The target is a bacterial 6-carboxy-5,6,7,8-tetrahydropterin synthase.

Target sequence: MFHISKEFHFSASHQLTSLPPNHQCARQHGHNYIVVVELSAKELDALGFVRDYHDLAPLKRYIDESFDHRHLNDVLGHEKVTAECLARHFYEWCKARLPQTTAVRVSETPKTWAEYRP

Starting minibinder sequence: GLRNLKKVDWKEIEYEGKKVEVWIYRDKNGEFYFMAFEKDPEGSEFYLIDSKPVIKYIRENGLLSLFDEEIAEAIKEV

Backbone model:
Amino acid sequence: MFHISKEFHFSASHQLTSLPPNHQCARQHGHNYIVVVELSAKELDALGFVRDYHDLAPLKRYIDESFDHRHLNDVLGHEKVTAECLARHFYEWCKARLPQTTAVRVSETPKTWAEYRP
Amino acid sequence: GLRNLKKVDWKEIEYEGKKVEVWIYRDKNGEFYFMAFEKDPEGSEFYLIDSKPVIKYIRENGLLSLFDEEIAEAIKEV
């Protein structure tokens, strides 16, 4: 099976509303997020591709317009704004538009990753 | 929250020896809103801080030229 991936970046804030209000981590804070989308196929197309990377341009626009420099609690309309929830969110968005989508990974720090792979 | 505000711009400045990022929004009436985030030294996280002292610093320390004319005028009024 062939796999390709593309990396996307955005900066966003979020707030962990389940913490006590006087806790430092209960303050609104943010991360520089990395989103990696994996596409896969058993066979390549006539040009030798799994999928043209330019077909991910709508995802870049979605991230830039709706997520970058925004507050995730507002963007998603709920308080579950973890890297795991973001990974699933972007997976579902991509899978609906790109059937080759197999996984999404989201990072909040350079060394930590959450992946959704159904 | 920010859901009723249009994202206009963002800028990074040096403030009190730390990197601070200012986020700039505008409502439907054209009124500007500012948020400020102090970045940790490693740059992996940033935390909301009071924007008022940061905006005052921008106004008083010759940093208005970093911003478009409309934003710079709004900063003068805060």

Nothing here was tested at the bench: every structure and every effect on binding is a computed prediction.

What happens to binding when the binder's tryptophan 10 is changed to leucine and its tryptophan 23 to threonine? Predicted binding falls sharply, and the starting design remains the current lead. Trp10, on the binder's first strand, hydrogen-bonds to the target's His69 and rests against it. Trp23, on the second, lies across the target's Ala12, Ser13, His69 and Arg70. With the smaller side chains, the binder cannot be placed reliably on the target. Losing so much aromatic surface is a plausible cause, though this variant cannot apportion the blame.

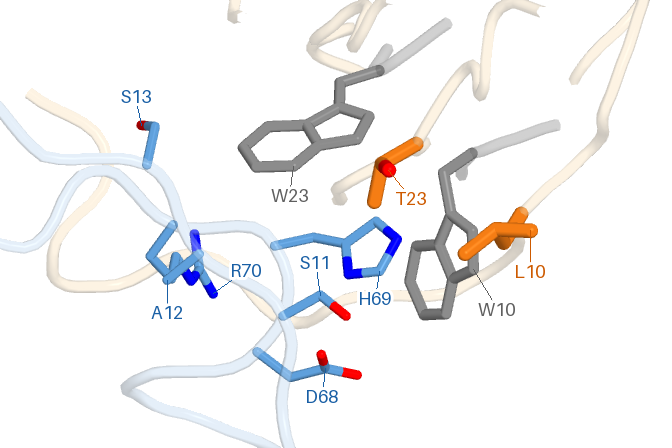
Tryptophan 10 to leucine and tryptophan 23 to threonine near the target's Ala12, Ser13, His69 and Arg70, with old side chains gray, new ones orange and target residues blue. Each close-up shows one of several predicted models, with close polar atoms joined by dashes; only those that persist from model to model count as bonds in the text.

Is binding better after changing leucine 48 to proline, on the binder's fourth strand? Not better; it is predicted to be about the same, and the change is not kept. Proline leans on the target's Gln28 as leucine does, although the binder's Phe46 loses touch with the target's Ala12. Proline often disrupts strands, but this position seems to tolerate it.

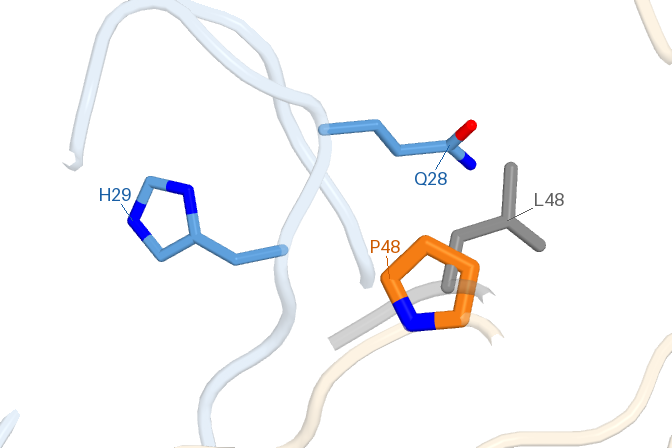
Leucine 48 to proline, beside the target's Gln28 and His29.

What is changing tyrosine 47 to tryptophan, on the same strand, likely to do to binding? Likely enhance it, and this variant becomes the current lead. Tyrosine sits against the target's His29. Tryptophan keeps that contact and also reaches the target's Gln24, which suggests that its larger double ring covers surface the tyrosine leaves bare.

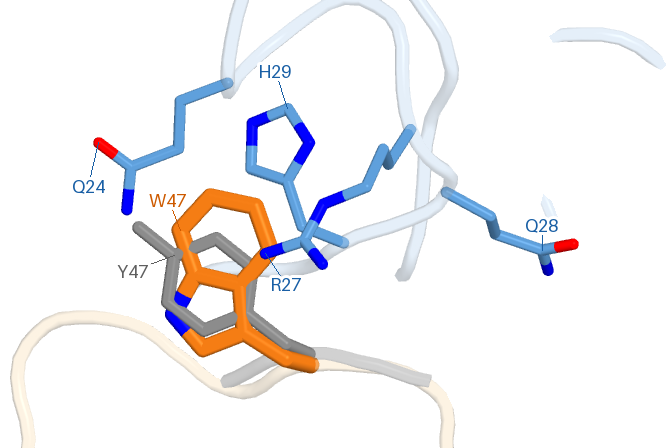
Tyrosine 47 to tryptophan, with the target's Gln24, Arg27, Gln28 and His29.

How does complex formation respond to changing the neighbouring phenylalanine 46 to methionine? It is predicted to be disfavoured, so Phe46 stays. The ring nestles against the target's Ala12, Gly30 and His31, while its backbone hydrogen-bonds to that of Gly30. Methionine preserves the bond, but of those residues it touches only Gly30. A slim, flexible chain probably fills this spot less well than a flat, rigid ring.

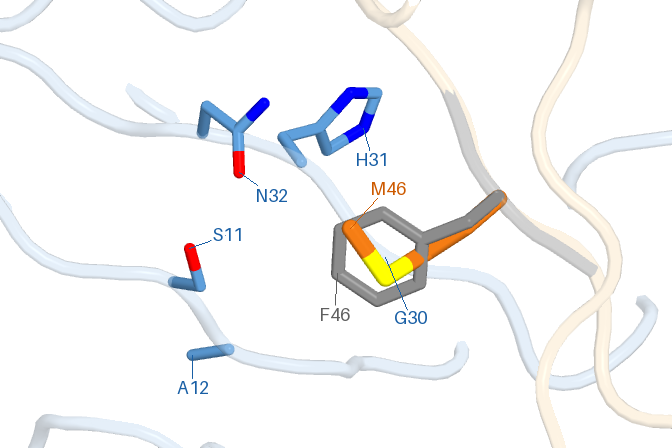
Phenylalanine 46 to methionine, near the target's Ala12, Gly30 and His31.

What is the consequence of changing serine 44 to tyrosine, in the loop before that strand? Binding is predicted to be essentially unaltered, and the lead keeps its serine. Serine touches the target's Thr109, whereas tyrosine lies against Pro110, and the binder's Trp47 picks up the target's Arg27. Aromatic rings often pair well with proline, but here the exchange brings no clear benefit.

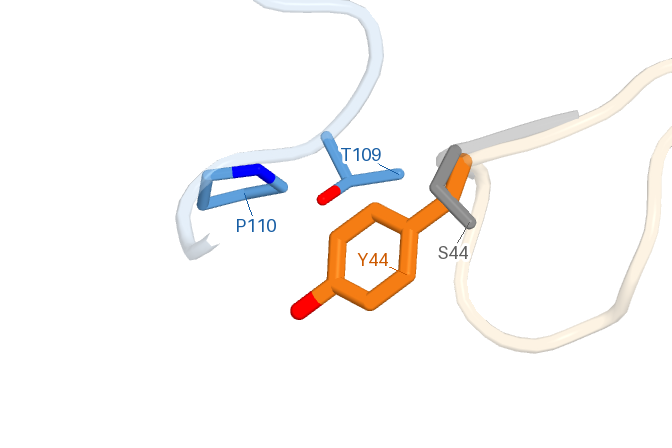
Serine 44 to tyrosine, beside the target's Thr109 and Pro110.

Is binding better after changing tryptophan 23 to glutamine? No, it is predicted to be far worse, and the change is dropped. Without the ring that spans the target's Ala12, Ser13, His69 and Arg70, no dependable bound arrangement emerges. Trp10 is intact this time, so replacing Trp23 is enough to do the damage. Glutamine can form hydrogen bonds, but presumably cannot supply the broad surface that bridges these two stretches of the target.

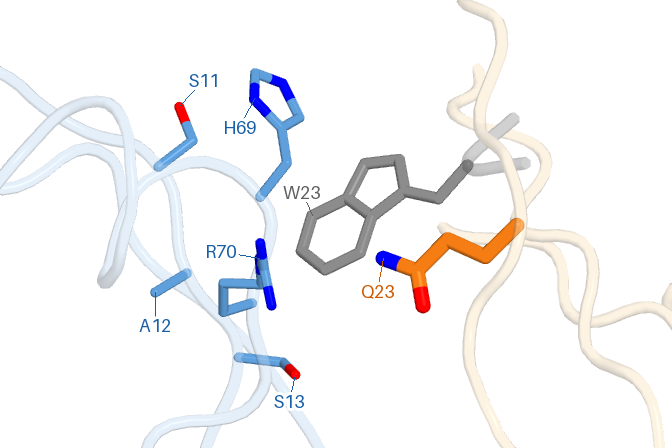
Tryptophan 23 to glutamine, among the target's Ala12, Ser13, His69 and Arg70.

What is changing arginine 3 to tyrosine, in the binder's opening loop, likely to do? Likely little to binding, so the current lead stands. Arginine lies against the target's Asp74 and forms a salt bridge with it. Tyrosine keeps the contact without the charge, and the binder's Trp47 gains the target's Arg27. The salt bridge seems dispensable, as charge pairs exposed to water often are.

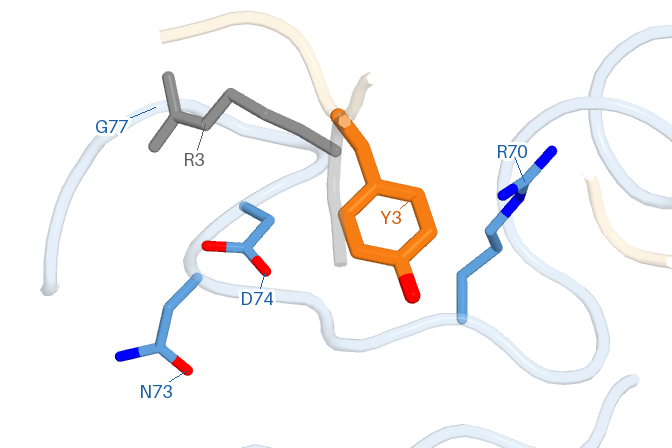
Arginine 3 to tyrosine, near the target's Arg70, Asn73 and Asp74.

How does complex formation fare when leucine 2, in the same loop, becomes arginine? It is predicted to be about the same, and Leu2 stays. Leucine touches the target's His71, and its backbone hydrogen-bonds to the target's Arg70 and Asp74. Arginine still touches His71 and now hydrogen-bonds to it, keeping the Asp74 bond but giving up the one to Arg70. The binder's Trp47 again reaches the target's Arg27. The gains and losses may simply cancel.

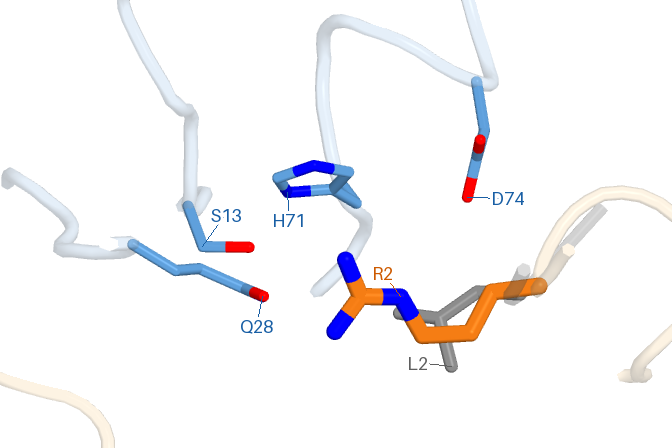
Leucine 2 to arginine, with the target's His71 and Asp74.

What follows from changing lysine 7 to methionine together with tryptophan 47 to phenylalanine? Reduced binding is predicted, and neither change is kept. Lys7, on the first strand, hydrogen-bonds to the backbone of the target's Asp64 and Asp68 and rests on His69. Methionine touches the target's His69 and Arg70, but has no amino group to make those bonds. Phe47 contacts the target's Arg27 and His29 while losing Gln24. The binder's Leu5 and Trp23 also let go of the target's Arg70. Either change could be responsible, or both.

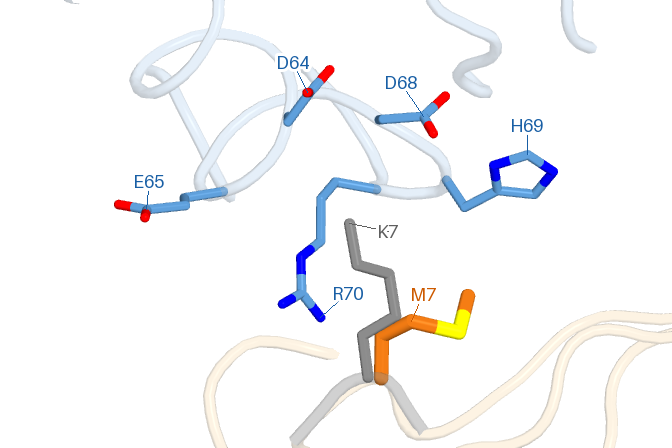
Lysine 7 to methionine, near the target's Asp64, Asp68, His69 and Arg70.

Is binding better after changing glutamate 21 to leucine, on the second strand? Better, yes, according to the prediction, and this variant becomes the current lead. Glutamate hydrogen-bonds to the target's His69, while leucine makes no lasting contact with the target. The binder's Trp23 gains the target's Ser11 but loses Ser13 and Arg70, its Trp47 gains the target's Arg27, and its Gly43 loses a backbone hydrogen bond to the target's Asn32. These contacts do not readily explain the improvement. Leucine may suit the strand better, or removing a charge near the target's acidic residues may help.

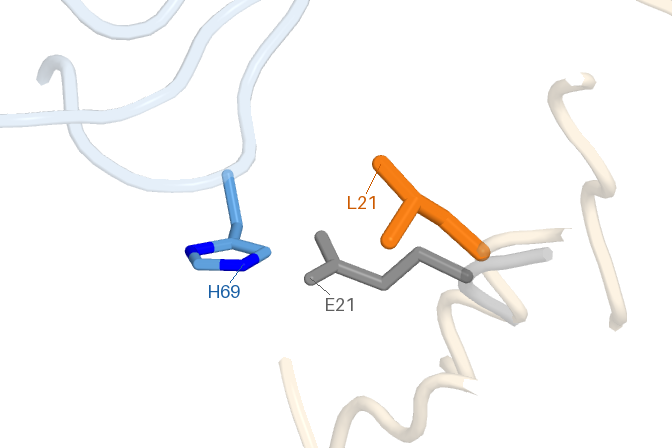
Glutamate 21 to leucine, beside the target's His69.

What is pairing arginine 3 to tyrosine with phenylalanine 46 to methionine likely to do to binding? Likely diminish it greatly, so both changes are discarded. In this lead Arg3 only grazes the target's Asp74 and Gly77, and tyrosine settles against Asp74. Met46 retains the backbone bond and touches the target's Gly30 and His31, but misses Ala12. The earlier single changes make the methionine the stronger suspect.

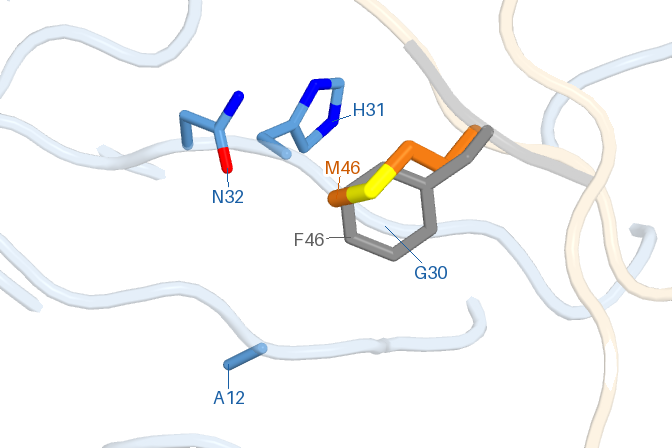
Phenylalanine 46 to methionine, with the target's Ala12, Gly30, His31 and Asn32.

How does complex formation respond to serine 44 to asparagine combined with phenylalanine 46 to methionine? It is predicted to be strongly disfavoured, and the current lead is retained. Ser44 now only brushes the target around Gly30 to Asn32, Glu108 and Pro110, while asparagine rests on the target's Thr109 and Pro110. Met46 again holds the target's Gly30 and His31 without reaching Ala12. Whatever the asparagine contributes, it does not rescue the pair.

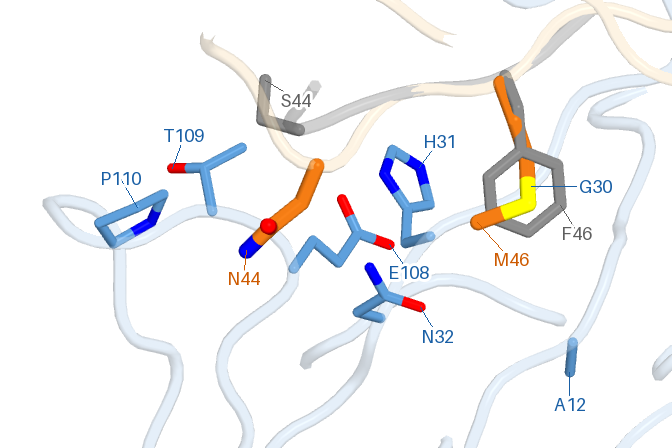
Serine 44 to asparagine and phenylalanine 46 to methionine, near the target's Ala12, Gly30, His31, Thr109 and Pro110.

What is the consequence of arginine 3 to tyrosine alone in this lead? Predicted binding is essentially unaltered, and Arg3 stays. Tyrosine turns a glancing contact with the target's Asp74 into a closer one, to no evident advantage. This change by itself therefore does not account for the large drop seen when it accompanies Met46.

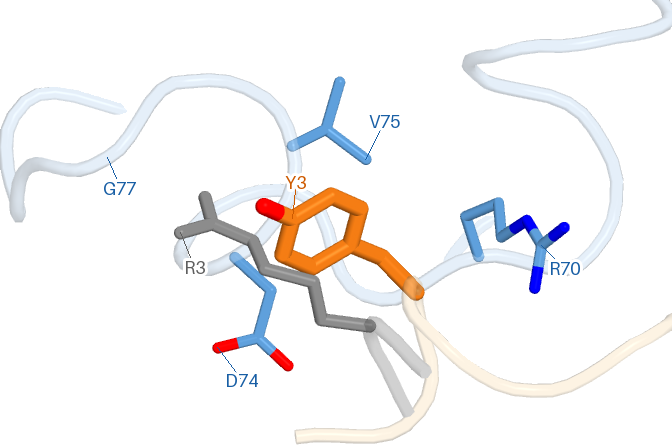
Arginine 3 to tyrosine, with the target's Asp74 and Gly77.

Is binding better after phenylalanine 46 to methionine alone in this lead? No, it is predicted to be much worse, and Phe46 is kept. Where the ring fits against the target's Ala12, Gly30 and His31, methionine leaves the binder without a trustworthy placement. This change suffices for a drop like those of both paired variants. Every Met46 variant fares worse, suggesting that the site needs the ring's shape as well as a hydrophobic side chain.

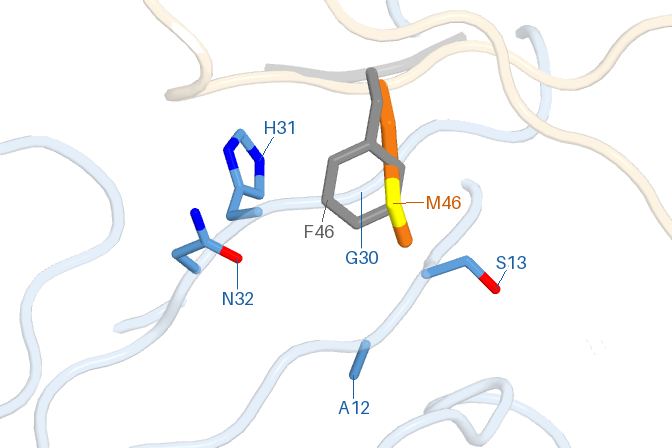
Phenylalanine 46 to methionine, among the target's Ala12, Ser13, Gly30 and His31.

What is changing phenylalanine 37 to asparagine, on the third strand, likely to do to binding? Likely weaken it severely, so the lead keeps Phe37. The ring covers the target's Ser13, whereas asparagine finds no stable contact, and the binder's Leu2 loses its backbone hydrogen bond to the target's Arg70. The drop is large for so modest a contact, so the ring may also support the binder's own binding face.

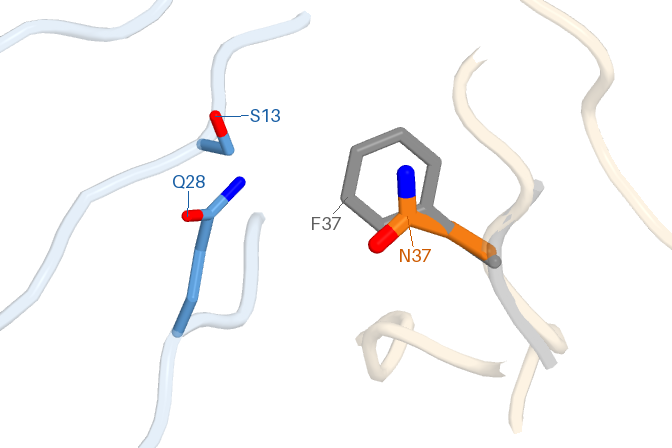
Phenylalanine 37 to asparagine, near the target's Ser13 and Gln28.

How does complex formation fare with glycine 1 to serine and serine 44 to tyrosine together? It is predicted to be favoured, and both changes enter the current lead. Ser1 only skims the target's Asp74, as glycine does. Tyr44 replaces serine's faint contacts by lying against the target's Thr109 and Pro110. That added surface is an appealing explanation, but Tyr44 alone makes no clear difference in an earlier lead and Ser1 is never tried alone, so neither can claim the gain.

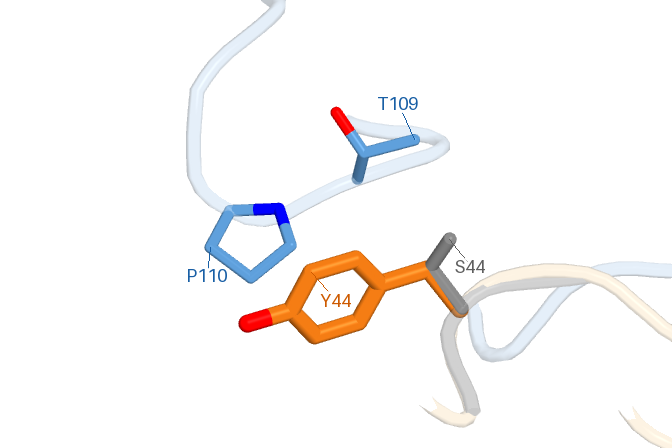
Serine 44 to tyrosine, with the target's Thr109 and Pro110.

This lead is the best design overall, carrying glycine 1 to serine, glutamate 21 to leucine, serine 44 to tyrosine and tyrosine 47 to tryptophan. It is predicted to bind far better than the starting design, with a confidently modelled interface.

Final sequence: SLRNLKKVDWKEIEYEGKKVLVWIYRDKNGEFYFMAFEKDPEGYEFWLIDSKPVIKYIRENGLLSLFDEEIAEAIKEV

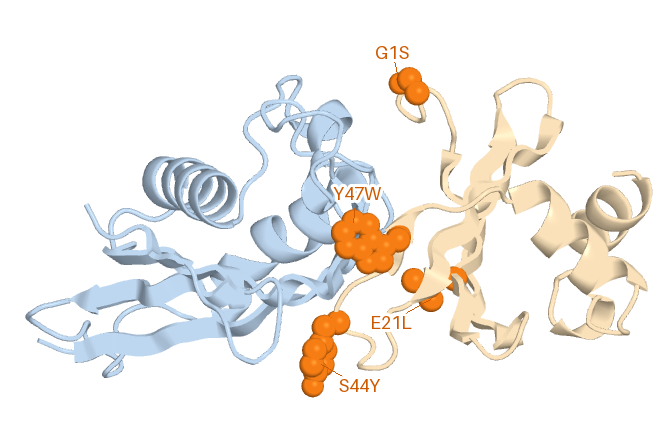
The whole final complex, with the target pale blue, the binder pale orange and the side chains that differ from the start as orange spheres.

For this target, the predictions favour a binding face rich in aromatic rings. The binder's Trp23 spans the target's Ser11, Ala12 and His69, and its Phe37 covers the target's Ser13. Its Phe46 fits against the target's Ala12, Gly30 and His31, while its Trp47 extends over the target's Gln24, Arg27 and His29. Backbone hydrogen bonds from binder positions 46 and 48 to the target's Gly30 and Gln28 secure that strand. The binder's Trp10, on the target's His69, and Lys7, bonded to the backbone of the target's Asp64 and Asp68, are prudent to keep, though neither is changed in isolation.

The predictions also prefer leucine to glutamate at binder position 21, and favour Tyr44 in company with Ser1. Positions 2, 3 and 48 tolerate the replacements tried, with no gain. What they argue against most is trading the rings at positions 23, 37 and 46 for smaller polar or more flexible side chains.